Designing an antibody against a gamma-glutamylcyclotransferase family protein

The target is a gamma-glutamylcyclotransferase family protein from Bacillaceae, or possibly one domain of it.

Target sequence: MKNTFKVFVYGTLLVDESNHHVAKPYLHSVEPGIVKGFLYTVGPYPALLADPNGMEIKGEWFTVDAVGLKRMDELEGYHENRDQNYYERIIINDCYSNAEGFVYVFKEEQVAGLDLIECGSWRDYRNNK

Starting antibody Fv: VH: EVQLQQSGAELVKPGASVKLSCTASGFTDKYFQIHWVKQRPEQGLEWIGRINPLTGNTKYDPKFQGKATITADTSSNSAYLQLSSLTSEDTAVYYCSRDIKQKIRLYWGQGTLVTVSA VL: DIQMTQSPSSLSASLGGKVTITCKASQDIDDLLAWYQHKPGKGPRLLIHYASSLQPGIPSRFSGSGSGRDYSFSISNLEPEDIATYYCLQDLSGNTFGGGTKLEIK

Computed backbone of the complex, before any changes:
């Protein structure tokens, strides 16, 4: 009956980060997670380039309802019918668990000129800054 | 502290071209889009088009195809609007604006007046 | 191309009153609609995005609603600083402003 969706988050939506409040009212569960790619800083927030040959990227798997997914889409500037989105939303798999779900990503051309976050963690990057 | 600084007013003759600038300062986001908007005297706002400076992708309202050319220079944090073959209908205030992550135009320049006088 | 029909083109209302402005899109725009306030000599000011989401710092007397093709914007408890022209804007494909609504307060 009710649809729930898994979403991997790695930036400002993380628990205790500045935009967590967007997801929190609709959040059914949170689990640690790891996906493959390259993490870049845009400045005040990160962007993931998904790549199965990339680095381990630390984040959290959120389970949210449909309203929560819509609110997260709005925050990330994603809409399935829009002619140009800020982030794209794709399907990704966890490195170690059976988790599969959505993630917000940049395309390769969007990361040109951005600085790599070598440690693979937005939270650790901010704390060491 | 964030600013979009637009170039000064222009007085130009019919048939000429003009190039307006919009320079960003104080922004920390490295990925963004710049839009241009026209307002004729006593008329509403009209969207001209946008550019993504990192990819070079543009989109224009069909009414401005052939009239307007939008370019950007990431090294100077600037975007430009070139208007060609000017007529009295091009007399207007031109605004630039910058998207934020949510694809909304929160930040706007003060506008540049272009006057095309016969 | 998406057309936006905004009405009315002008409004006159009393201080403390309420006004409602509507926009109709030529196609379903899936809540990708914003409301702007524009005063002479300044750039437009974003009030509402995604049809109903109020920008931080904007008073709660401003509100938006609607879905699909039909959207509404309201100002309650009108104040003198609300004298402005108001515009809707679609953001599904390119951008299209509505024709604008000039608000005067008596």
């Amino acid at each position: 009956m009710k649809n729930t969706f898994k979403v991997f988050v790695y930036g400002t939506l993380l628990v205790d980060e500045s935009n967590h409040h967007v997801a929190k009212p609709y959040l059914h569960s949170v689990e640690p997670g790891i996906v493959k790619g390259f993490l870049y800083t845009v400045g005040p927030y990160p962007a993931l380039l998904a790549d199965p040959n990339g680095m381990e990227i630390k984040g959290e798997w959120f389970t949210v309802d449909a309203v929560g997914l819509k609110r997260m889409d709005e925050l990330e500037g994603y809409h399935e019918n829009r002619d140009q989105n800020y982030y794209e939303r794709i399907i990704i798999n966890d490195c170690y668990s059976n988790a599969e779900g959505f993630v917000y990503v940049f395309k390769e051309e969007q990361v040109a000129g951005l600085d790599l976050i070598e440690c693979g963690s937005w939270r650790d990057y901010r704390n060491n800054k | 502290e964030v600013q979009l600084q637009q170039s000064g007013a222009e007085l130009v003759k019919p048939g000429a071209s003009v190039k307006l600038s919009c320079t960003a300062s104080g922004f920390t986001d490295k990925y963004f889009q710049i839009h241009w908007v026209k307002q004729r005297p006593e008329q509403g706002l009209e969207w001209i088009g946008r550019i993504n400076p990192l990819t070079g992708n543009t989109k224009y309202d069909p009414k401005f195809q052939g009239k307007a050319t939008i370019t950007a220079d990431t090294s100077s944090n600037s975007a430009y609007l070139q208007l060609s073959s000017l007529t009295s209908e091009d007399t207007a205030v031109y605004y630039c604006s910058r998207d934020i992550k949510q694809k909304i135009r929160l930040y706007w320049g003060q506008g540049t007046l272009v006057t095309v006088s016969a | 191309d998406i057309q936006m029909t905004q009405s009315p083109s002008s409004l006159s209302a009393s201080l403390g009153g309420k006004v409602t402005i509507t926009c109709k899109a030529s196609q379903d725009i899936d809540d990708l609609l914003a409301w702007y306030q524009h005063k002479p000599g300044k750039g437009p000011r974003l009030l509402i995005h995604y049809a109903s989401s109020l920008q931080p710092g904007i008073p709660s007397r401003f509100s938006g609603s609607g879905s699909g093709r039909d959207y509404s914007f309201s100002i309650s408890n009108l104040e003198p600083e609300d004298i402005a022209t108001y515009y809707c804007l679609q953001d599904l494909s390119g951008n299209t402003f509505g024709g604008g609504t000039k608000l005067e307060i008596k």

The site combines loops around V42 to Y45 and H79 to Y87, a helix carrying E74 and E76, and the stretch from F106 to D115. Antibody residues take H: or L: for the heavy or light chain and are numbered sequentially along each. Target residues have no prefix. All structures and outcomes here are computed, and none has been measured.

Problem: Is H:I100->W/L:Y50->Q a predicted downgrade from the starting antibody, our first working design?

Solution: Yes, a downgrade. The glutamine still rests against E74 but loses the tyrosine's hydrogen bond to its backbone, perhaps for lack of reach. Neither residue at H:100 makes steady contact, though neighboring H:K101 stops packing against E76. Either edit could be responsible.

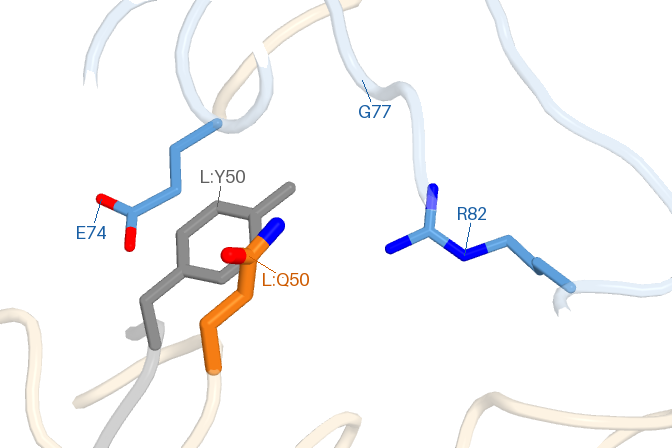
L:Y50->Q near E74, G77 and R82, with the old side chain gray, the new one orange and target residues blue. The close-ups each come from a single predicted structure, whose polar contacts are dashed; the text counts only contacts that most of the models share.

Problem: Would swapping in H:T28->I/L:D91->E/L:G94->L improve predicted binding?

Solution: No, a setback. L:94 keeps its backbone hydrogen bond to D83, and L:91 still only grazes R82. H:28 loses its faint contact with V42 to P44, while H:F27 settles against G43 and P44. H:K101 again loses its packing against E76, which may matter more than that gain.

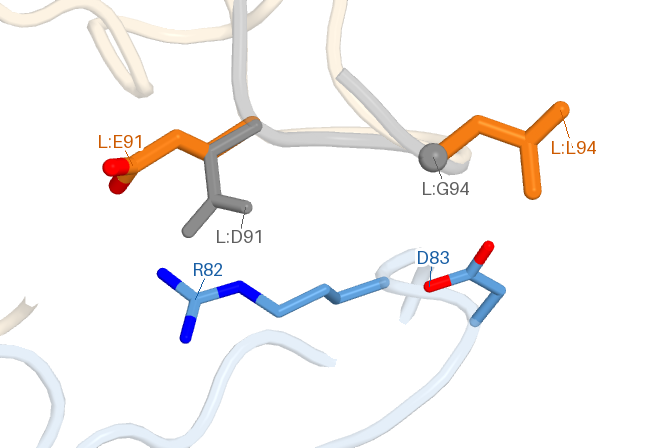
L:G94->L/L:D91->E beside R82 and D83.

Problem: Up, down or flat: how does H:Y31->N/H:Q33->P/L:S93->N affect predicted binding?

Solution: Flat, so the working design stays. Shrinking H:Y31 sacrifices contact with F106 and a hydrogen bond to Q110. New contacts may compensate: L:N93 meets D83, and H:D29 reaches V42 and hydrogen-bonds to Y86. H:33 skims Q84 either way.

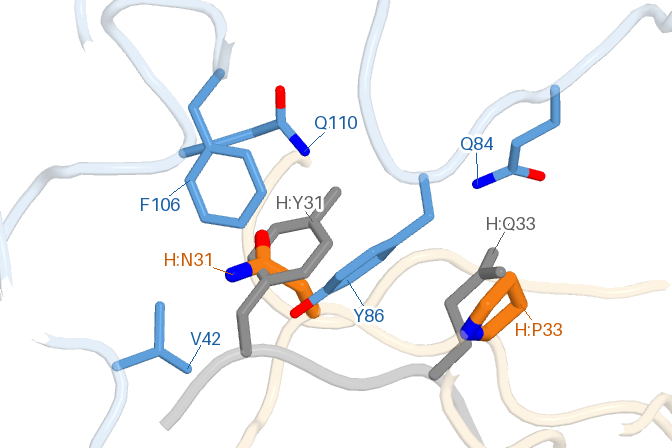
H:Y31->N/H:Q33->P among Q84, Y86, F106 and Q110.

Problem: Tell me plainly whether H:L54->N/H:T55->N/L:L92->K helps or harms modelled binding.

Solution: It helps, and all three edits enter the working design. L:K92 preserves the leucine's contact with N81 and backbone hydrogen bond with D83. Nearby, L:D30 gains contact with N81 and L:S93 hydrogen-bonds to D83. Both new asparagines touch the target only lightly. Salt bridges from H:R50 to D83 and L:D31 to K70 disappear, as does the L:Y50 bond to E74, so the contacts do not clearly explain the gain.

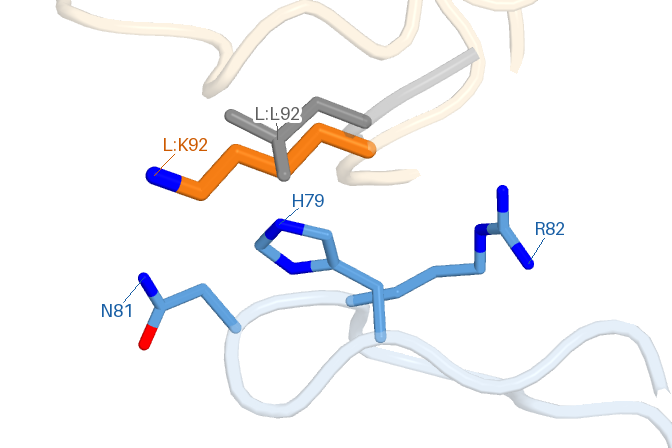
L:L92->K beside H79, N81 and R82.

Problem: Say what H:D99->S/L:L32->F/L:S53->T does to the predicted interaction.

Solution: It loosens it greatly, leaving no reliable model of the complex. L:L32 lies against H79 and R82, where a phenyl ring may be too bulky. H:D99 has no steady contact and L:S53 merely brushes E74, but those edits could contribute too.

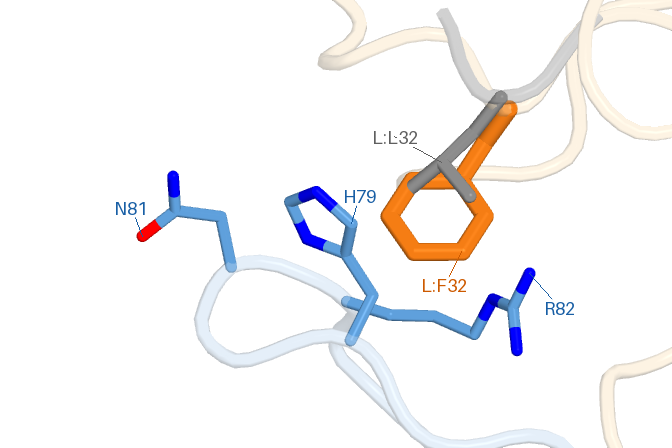
L:L32->F laid onto the earlier pose, near H79, N81 and R82.

Problem: Should H:D29->F/H:N55->D/L:Y50->W be considered a downgrade?

Solution: Yes, a large predicted downgrade, and the antibody cannot be placed with confidence. In the working design, H:D29 hydrogen-bonds to Y45 and L:Y50 to R82. The larger aromatic replacements probably forfeit those bonds, and H:D55 could put a negative charge beside E109.

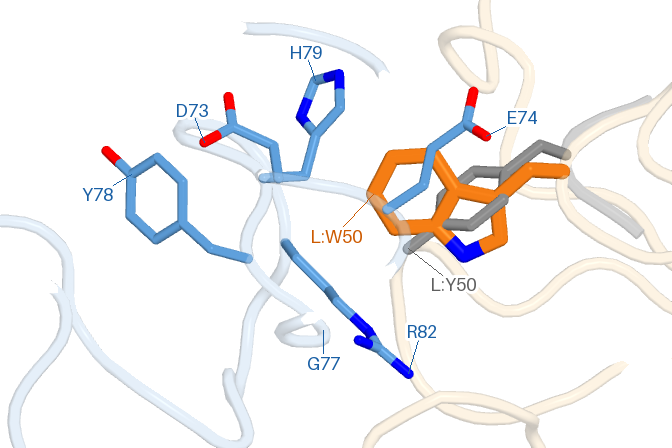
L:Y50->W near E74, Y78, H79 and R82.

Problem: Would trading the working design for L:L32->E/L:Y50->H/L:S93->L improve our hit?

Solution: No, a severe computed setback, with the binding geometry left uncertain. Glutamate puts charge where leucine packs against H79 and R82, histidine may fall short of R82, and leucine lacks serine's hydroxyl for bonding to D83. Any of these might loosen the hold on that loop.

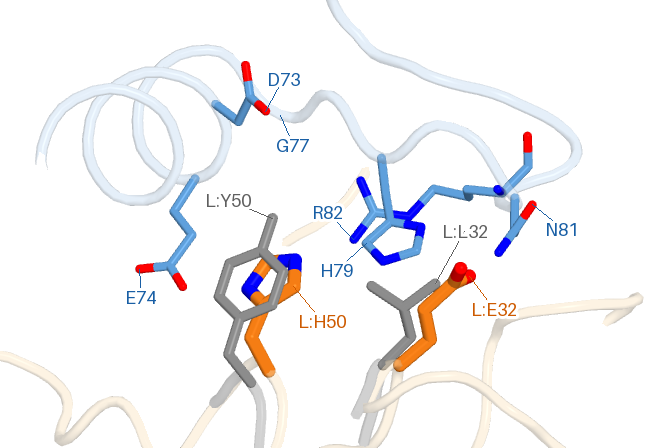
L:Y50->H/L:L32->E laid onto the earlier pose, near E74, H79, N81 and R82.

Problem: Does H:I100->S/L:S93->R send predicted binding up, down or leave it flat?

Solution: Flat, and the working design is unchanged. L:R93 gives up the serine's hydrogen bond to D83, and L:Y50 loses its bond to R82. In apparent compensation, the L:G94 backbone bonds to D83 and H:K103 leans on R82 and Y86. H:S100 just brushes Y86.

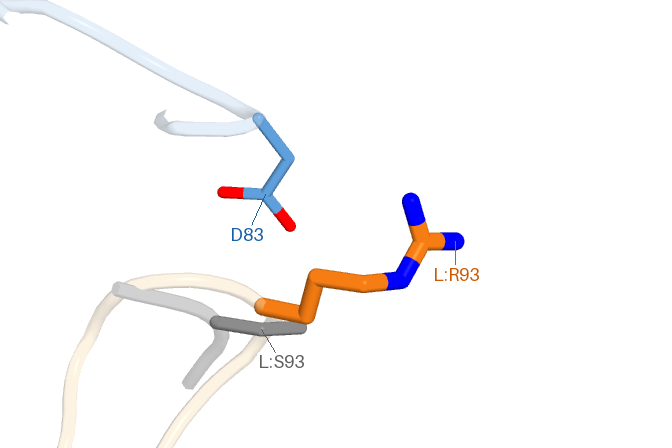
L:S93->R beside D83.

Problem: Is H:D29->F/L:D91->Q expected to help or harm binding?

Solution: It is expected to harm it badly, and no dependable pose emerges. In the working design, L:D91 forms a salt bridge with R82, which neutral glutamine cannot reproduce. Nor can phenylalanine replace the H:D29 hydrogen bond to Y45. Both rounds with H:D29->F fare very poorly, though neither tests it alone.

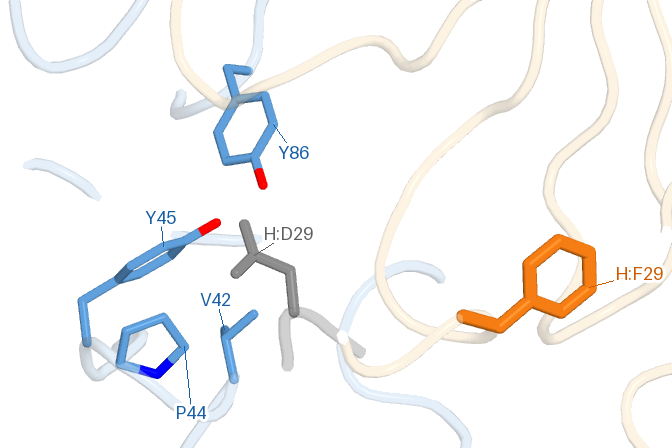
H:D29->F laid onto the earlier pose, among V42, P44, Y45 and Y86.

Problem: What does H:T28->S/L:D91->L do to the modelled interaction?

Solution: It loosens it sharply. Leucine is about aspartate's size but uncharged, and the R82 salt bridge vanishes along with the L:Y50 hydrogen bond to R82. H:28 stays at the fringe of G43 and P44, so the lost acid is the likelier cause.

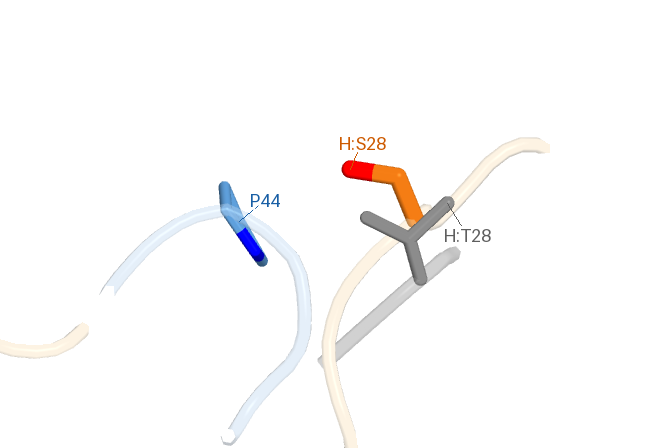
H:T28->S beside P44.

Problem: Would we count H:T28->W/H:K101->I/L:L32->K as a downgrade?

Solution: Yes, a steep predicted one, with no trustworthy placement on the target. H:K101 sits among Y45, Y86 and Y87 and pairs with E76. Lysine suits such a pocket, offering a long hydrocarbon stem to the rings and a positive tip to the acid, whereas isoleucine lacks both reach and charge. L:K32 may also repel R82, and H:W28 may crowd the loop around P44.

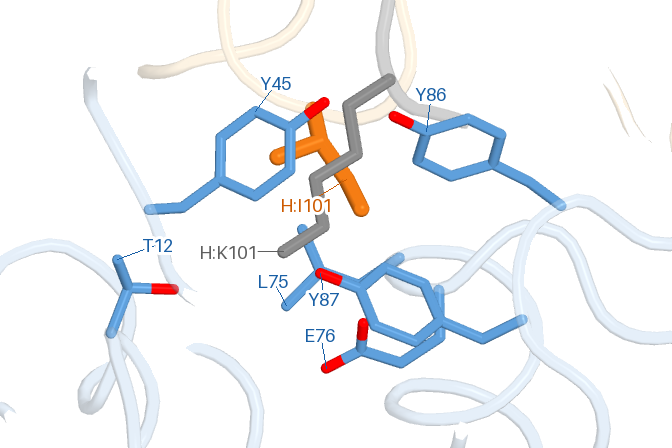
H:K101->I among Y45, E76, Y86 and Y87.

Problem: Would switching to H:N52->F/H:I100->S/L:S93->R improve predicted binding?

Solution: Yes, an improvement, and all three edits are carried forward. H:N52 has no steady contact, but the phenylalanine packs against Q84. H:N54 gains a hydrogen bond to the Q110 backbone and H:K59 a salt bridge to D83, while L:D30 leaves N81. As before, H:S100 grazes Y86 and L:G94 takes over from L:93 in bonding to D83. The other two edits were neutral together on this same working design, so H:F52 probably supplies the gain, perhaps by filling a gap over Q84.

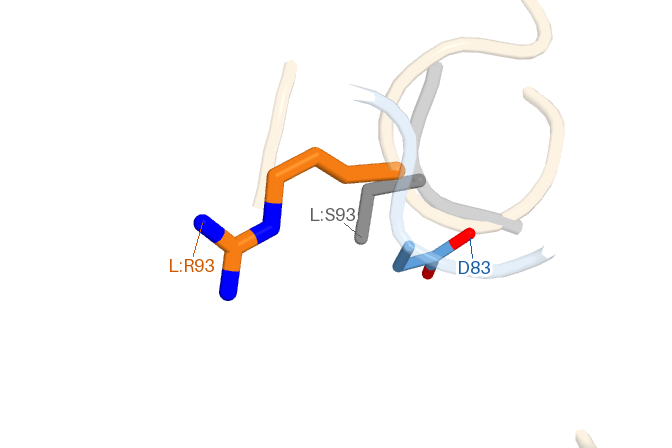
L:S93->R next to D83.

Problem: Answer with up, down or flat: where does H:K103->S/H:I104->P take computed binding?

Solution: Up, and both edits join the working design. Neither position holds the target steadily before or after. A backbone hydrogen bond to Y86 appears at H:S100 and disappears at H:Y31. Proline restricts the backbone and might favor a useful shape of this third heavy-chain loop, but the contacts leave the cause open.

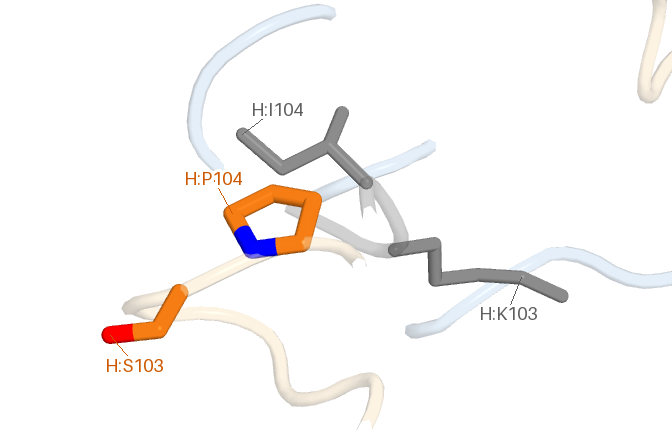
H:K103->S/H:I104->P, with the old binder laid onto the new pose.

Problem: Plainly, does H:K30->I/H:N54->D/H:Q102->P help or harm predicted binding?

Solution: It harms it greatly. H:I30 keeps the contacts with V42 and L114 but loses the D115 salt bridge. H:D54 loses the hydrogen bonds to the Q110 and A112 backbone, plausibly because aspartate lacks asparagine's donor group. H:P102 rests on L75 instead of P44 and Y45, and the Y86 backbone bond returns from H:S100 to H:Y31. The share of each edit is unknown.

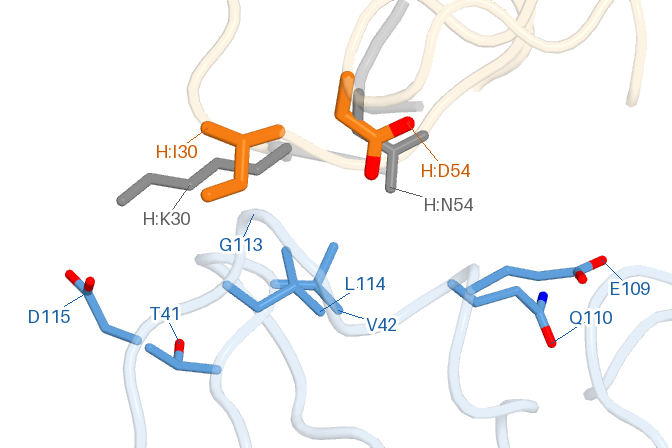
H:K30->I/H:N54->D among V42, Q110, L114 and D115.

The best design combines H:N52->F/H:L54->N/H:T55->N/H:I100->S/H:K103->S/H:I104->P with L:L92->K/L:S93->R. Its interface is confidently modelled, and it is predicted to bind far better than the start.

Final sequence: VH: EVQLQQSGAELVKPGASVKLSCTASGFTDKYFQIHWVKQRPEQGLEWIGRIFPNNGNTKYDPKFQGKATITADTSSNSAYLQLSSLTSEDTAVYYCSRDSKQSPRLYWGQGTLVTVSA VL: DIQMTQSPSSLSASLGGKVTITCKASQDIDDLLAWYQHKPGKGPRLLIHYASSLQPGIPSRFSGSGSGRDYSFSISNLEPEDIATYYCLQDKRGNTFGGGTKLEIK

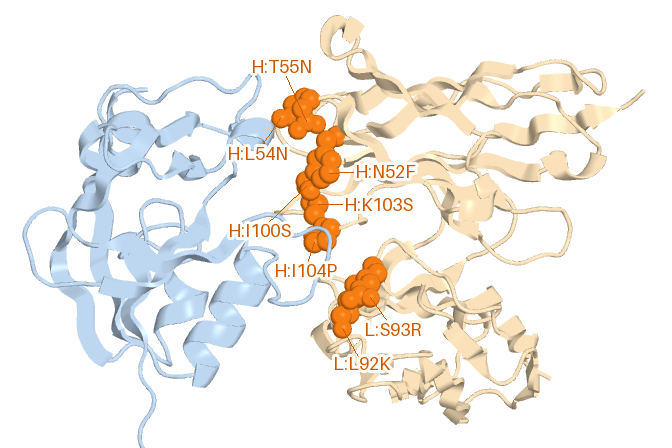
The final complex, with the target pale blue, the binder pale orange and side chains that differ from the start as orange spheres.

The predictions favor a binder that answers this target's charges: lysine at H:101 for E76 in its tyrosine-lined pocket, lysines at H:30 and H:59 for D115 and D83, and aspartate at L:91 for R82. Around these, they favor phenylalanine at H:52 over Q84, asparagines at H:54 and H:55 for the backbone from E109 to A112, leucine at L:32 against H79 and R82, and tyrosine at L:50 beside E74. Backbone bonds from L:92 and L:94 hold D83, and those from H:99 and H:100 hold Y86, in a loop that does better with H:S103 and H:P104. H:Y31 covers Y86, F106 and Q110, though it appears replaceable.

The predictions disfavor removing those paired charges, placing bulky hydrophobic groups at H:29, adding bulk or charge at L:32, and replacing L:Y50. Since these edits were always tried in combination, each warning is an inference.